Researcher: The binder covers a surface of strands and loops on a bacterial protein containing an AMP-activated protein kinase glycogen-binding domain.

The target is: MKKSDSNKKKSVEFRLQAEPGKNIFVAGTFNNWNPIKMKQTDKGGGLYTITFHLPPGSHEYKFVVDDDWQIDSKNPETVQNAFGSMNSIVTL

The starting design, an 86-residue minibinder, is: GVTEVATIKMKVPNANDPEGPLQEKTFRIFLDKEKKTLIAENVELGETAQFTYEQIKDVASGKIKKRGDLTPENAKQLLEVVEENQ

Here is the predicted structure of the unmutated complex.
Amino acid sequence: MKKSDSNKKKSVEFRLQAEPGKNIFVAGTFNNWNPIKMKQTDKGGGLYTITFHLPPGSHEYKFVVDDDWQIDSKNPETVQNAFGSMNSIVTL
Amino acid sequence: GVTEVATIKMKVPNANDPEGPLQEKTFRIFLDKEKKTLIAENVELGETAQFTYEQIKDVASGKIKKRGDLTPENAKQLLEVVEENQ
Repeated sequence: MKKSDSNKKKSVEFRLQAEPGKNIFVAGTFNNWNPIKMKQTDKGGGLYTITFHLPPGSHEYKFVVDDDWQIDSKNPETVQNAFGSMNSIVTL
Repeated sequence: GVTEVATIKMKVPNANDPEGPLQEKTFRIFLDKEKKTLIAENVELGETAQFTYEQIKDVASGKIKKRGDLTPENAKQLLEVVEENQ
């Protein structure tokens, strides 16, 4: 029972500060790089967040800000990708 | 499973100078026909990226601007490999 039903998934909150009114998404290995919209969670402050429940291990991602794919500037961990850029990485 | 099907050259940014000129890099291309996925290995870096055939088609056609760092130009090259090896 315990072995087959491992509770290894952990809650991960992604956070991005941007101008209000922008279209902000996150994409990564966990969603096959299909952008999912983040929610503005403060009134007028431009804080966007989203929470995922992810298994242990490394998860690569980028934010998409009005079609501009960028790393998470608040996360110092990055890995070089195959296509001449960097991805942000979170390890759980 | 996964079979190497091609070696191609694609132009990509320099991670250390992203606003500089594109650089031509050599990629080994692998297909998993059961999962309908492509793996591209940057030979110099030893890094890989994985895309579904659908993702490649969507970027190549312009349905989406890009997916991660996969550009329309690179997606069209990858789509040719997929189509030539079906």

How do they meet?

Modeller: Nonpolar binder side chains surround target Phe83, while binder loops reach target Trp33 and Trp69. All structures and binding effects here come from prediction rather than measurement. Each trial edits the binder and is compared with the parent sequence, the best design so far.

Researcher: What does R67D do, in a binder loop?

Modeller: It comes out level in the prediction, so Arg67 stays. Arginine hydrogen-bonds to target Asn34 and the Trp33 backbone, whereas aspartate only grazes target Trp33 and Trp69. Those bonds apparently bring little net benefit.

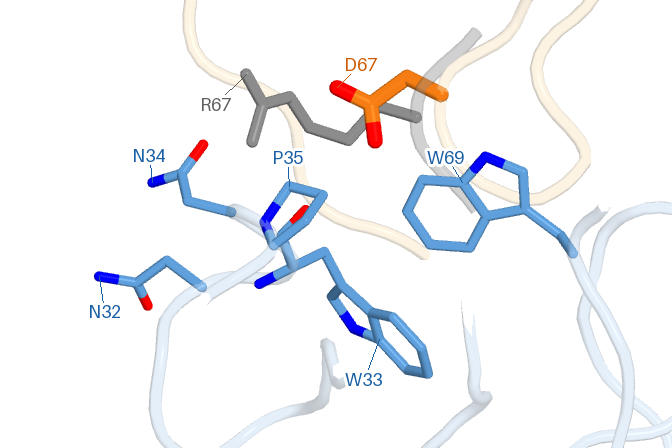
R67D near target Trp33, Asn34 and Trp69, with the old side chain gray, the new one orange and target residues blue. The close-ups each come from a single predicted structure, whose polar contacts are dashed; the text counts only contacts that most of the models share.

Researcher: And E47K, on the fourth strand?

Modeller: The design is more likely to bind, by the model, and becomes the parent sequence. Both side chains rest against target Ala82. The charge reversal may matter, but the contacts don't explain the gain.

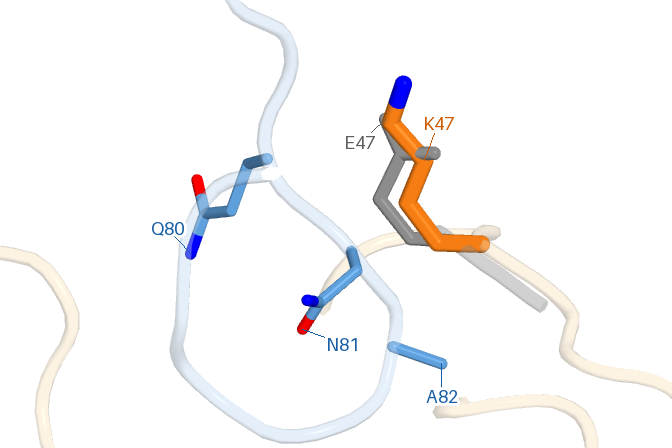
E47K beside target Gln80, Asn81 and Ala82.

Researcher: What about T48L/F51M, on that same strand?

Modeller: The prediction is about unchanged, and neither edit is kept. Binder position 48 skims target Ala82 either way, and methionine takes over phenylalanine's contact with target Phe83, suggesting that an aromatic ring is optional there.

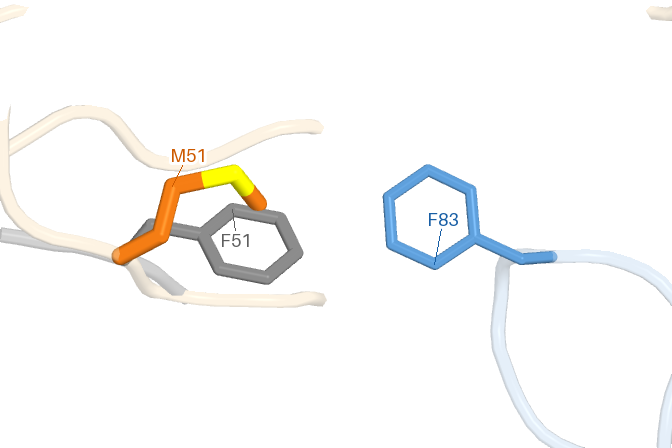
F51M beside target Phe83.

Researcher: How does R67I fare?

Modeller: It comes out ahead in the prediction and is carried forward. Isoleucine gives up arginine's hydrogen bonds to target Asn32, Trp33 and Asn34 but still lies against Trp33. A compact nonpolar group probably suits that ring, and costs less to strip of water than a charged one.

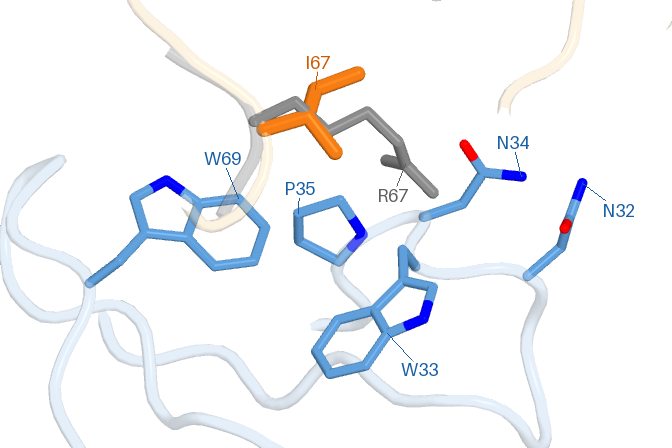
R67I near target Asn32, Trp33 and Asn34.

Researcher: What happens with A15Q, in a loop?

Modeller: It is about as likely to bind, by the model, so Ala15 remains. Alanine brushes target Gln80 and Gly84; glutamine leans on Gln80 and hydrogen-bonds to it. The bond may merely replace one with water.

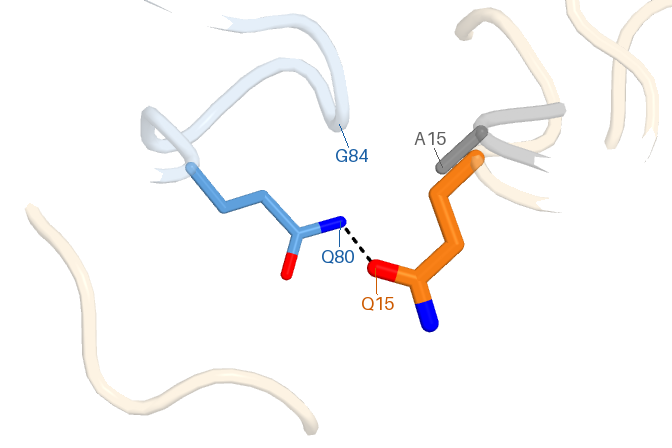
A15Q beside target Gln80 and Gly84.

Researcher: And the loop edits P13E/I67L?

Modeller: Together they come out ahead in the prediction, and both enter the parent sequence. Binder position 13 stays at the fringe of target Phe83. Leucine meets target Trp69 where isoleucine met Trp33, while binder Lys66 stops resting against Trp69. Leucine's shape may suit that ring, though either edit could be responsible.

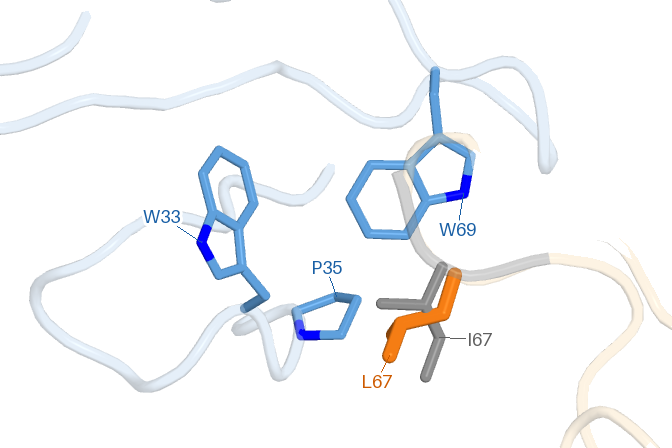
I67L near target Trp33, Pro35 and Trp69.

Researcher: What does K47A do?

Modeller: By the model, it is less likely to bind, so lysine stays. In the parent sequence, Lys47 lies along target Asn81 and Ala82 and hydrogen-bonds to the Gln80 backbone. Alanine retains only the Ala82 contact and seems too short to cover this stretch.

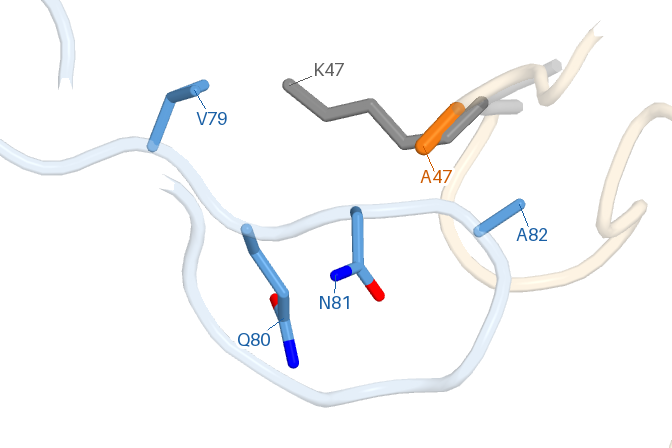
K47A beside target Gln80, Asn81 and Ala82.

Researcher: And A49E, further along the strand?

Modeller: That comes out behind in the prediction and is dropped. Alanine only lightly meets target Ala82 and Phe83, while glutamate presses against both. The extra contact probably cannot repay placing a charge among nonpolar groups.

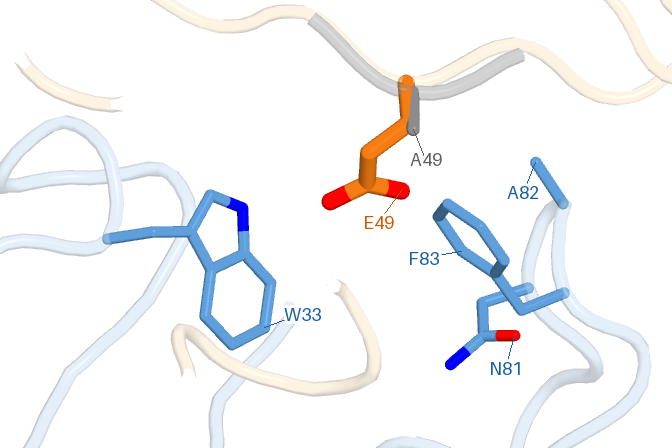
A49E near target Ala82 and Phe83.

Researcher: How about Q55H, in the first helix?

Modeller: The design is far less likely to bind, by the model, and Gln55 is retained. Glutamine hydrogen-bonds to target Asn34 and the Asn32 backbone; histidine keeps only the Asn34 bond. Its rigid ring presumably cannot match the reach of glutamine's flexible amide.

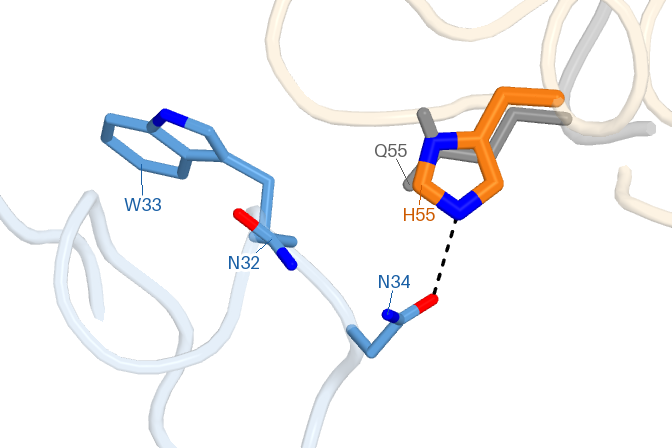
Q55H beside target Asn32, Trp33 and Asn34.

Researcher: What comes of K47L/K66R?

Modeller: In the prediction the pair comes out ahead, becoming the parent sequence. Leucine loses lysine's hydrogen bond but fits against target Gln80, Asn81 and Ala82. In the loop, Arg66 rests on target Trp69, where Lys66 made a backbone hydrogen bond, and binder Lys65 gains contact with target Asp67. Both edits plausibly improve packing, so the credit cannot be divided.

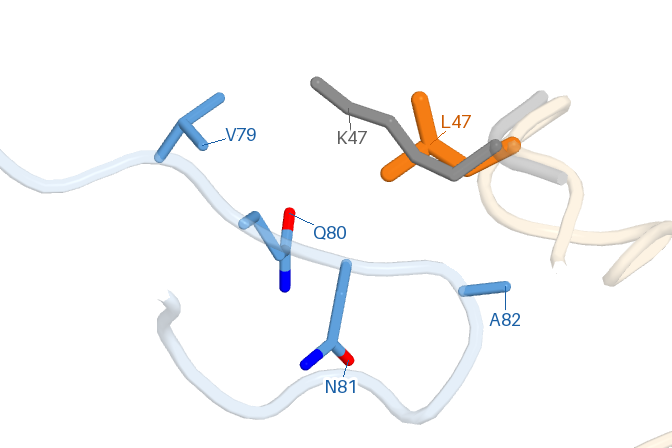
K47L beside target Gln80, Asn81 and Ala82.

Researcher: And Q23E/L67H?

Modeller: This pair comes out far behind in the prediction and is discarded. Binder position 23, on the second strand, has no lasting target contact either way. Histidine keeps leucine's contact with target Trp69 and adds packing and a hydrogen bond at Trp33, but binder Gln55 loses its bond to the target Asn32 backbone. That loss may matter, although Q23E could contribute too.

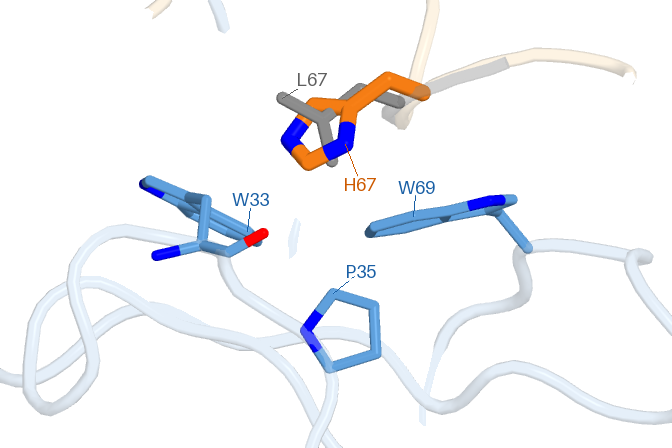
L67H near target Trp33, Pro35 and Trp69.

Researcher: What about L45F/L67Q, both in loops?

Modeller: The model makes this design less likely to bind, so both leucines stay. Phenylalanine extends the contact with target Gln80 to Gly84. Glutamine still meets target Trp69 and adds a hydrogen bond to the Trp33 backbone. Losing a nonpolar partner for the ring may be the cost, but the edits are not separated.

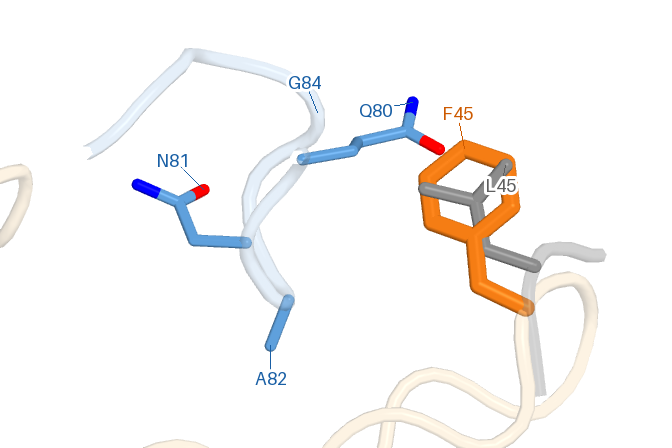
L45F beside target Gln80 and Gly84.

Researcher: How does A15N compare?

Modeller: It ties in the prediction and is not adopted. Alanine skirts target Gly84 and Ser85, while asparagine settles against Gly84. As with glutamine, more contact here seems to add little.

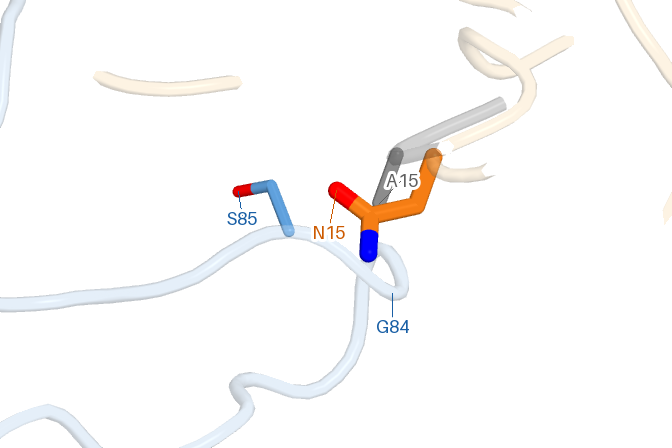
A15N beside target Gly84 and Ser85.

Researcher: And L47S?

Modeller: Serine leaves the design much less likely to bind, by the model, and leucine stays. Close contact with target Gln80, Asn81 and Ala82 dwindles to a light touch. Like alanine, serine is probably too small to cover them.

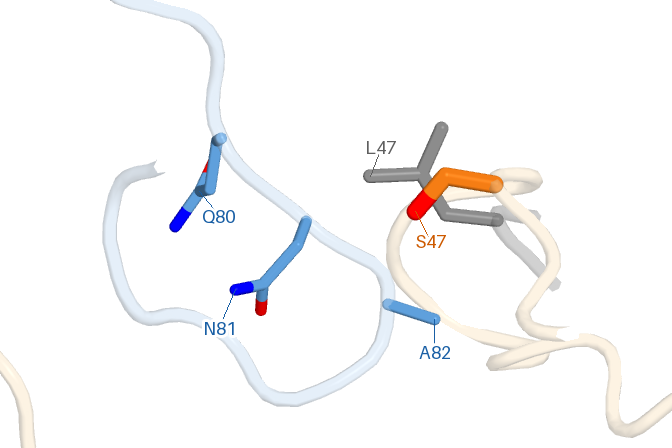
L47S beside target Gln80, Asn81 and Ala82.

Researcher: What do L45M/Q55N do?

Modeller: They come out far behind in the prediction, and neither is kept. Methionine maintains contact with target Gln80 and adds Gly84. Asparagine, one carbon shorter than glutamine, bonds to target Asn34 but misses the Asn32 backbone. The parallel with Q55H points to that lost bond, without clearing L45M.

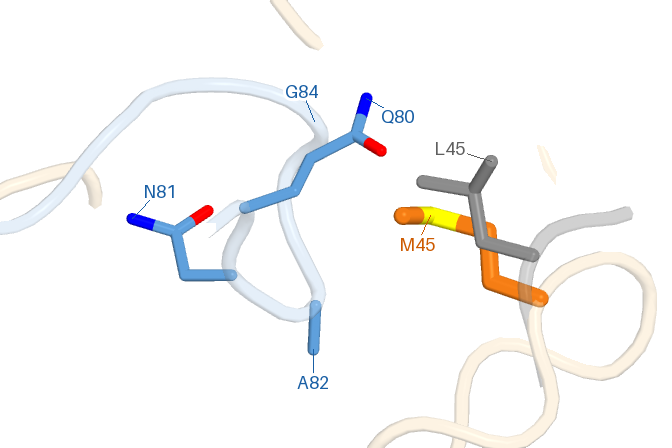
L45M beside target Gln80 and Gly84.

Researcher: And A49W/K65Y?

Modeller: By the model, binding is far less likely, so the parent sequence stands. Tryptophan spreads across target Trp33, Asn81, Phe83 and Asn87, possibly crowding a space that alanine fits easily. In the loop, tyrosine gives up Lys65's salt bridge to target Asp67 and scarcely reaches it. Either edit could account for the drop.

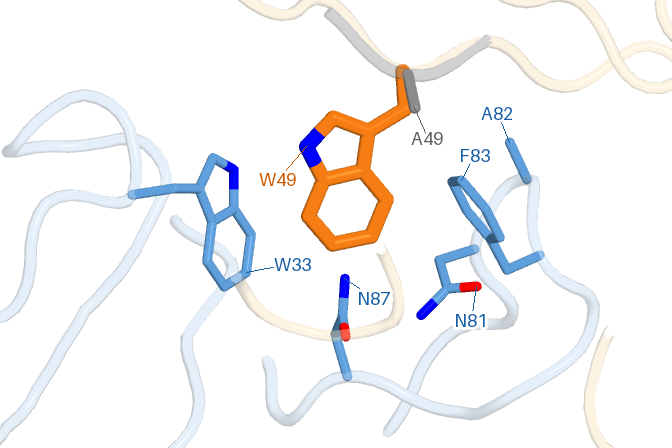
A49W among target Trp33, Asn81, Phe83 and Asn87.

Researcher: Which design is best overall?

Modeller: The one carrying P13E/E47L/K66R/R67L relative to the start. It comes out far ahead of the starting design in the prediction, with a confidently modelled interface.

Its sequence is: GVTEVATIKMKVENANDPEGPLQEKTFRIFLDKEKKTLIAENVELGLTAQFTYEQIKDVASGKIKRLGDLTPENAKQLLEVVEENQ

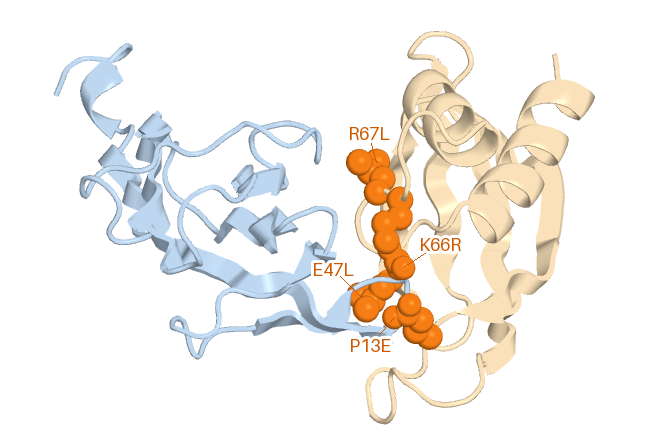
The final complex, with the target pale blue, the binder pale orange and side chains that differ from the start as orange spheres.

Researcher: What does this target want from a binder?

Modeller: The predictions favor nonpolar cover for its aromatic rings: binder Val12 and Phe51 at target Phe83, and an aliphatic residue at binder position 67, here leucine working alongside Arg66 at target Trp69. Binder position 47 needs enough bulk to cover target Gln80 through Ala82, as leucine does, with Leu45 nearby.

They also favor binder Gln55, which reaches both target Asn32 and Asn34, and retain Lys65 opposite target Asp67. Binder Asn42 bonds to the target Ala82 backbone, and binder Asp69 to target Lys62, Asn81 and Ser85, though neither is varied here.

In the binder, the predictions argue against alanine or serine at 47, glutamate at 49 and histidine at 55. Less certainly, since these come in paired edits, they discourage tryptophan at 49, asparagine at 55, tyrosine at 65, and histidine or glutamine at 67.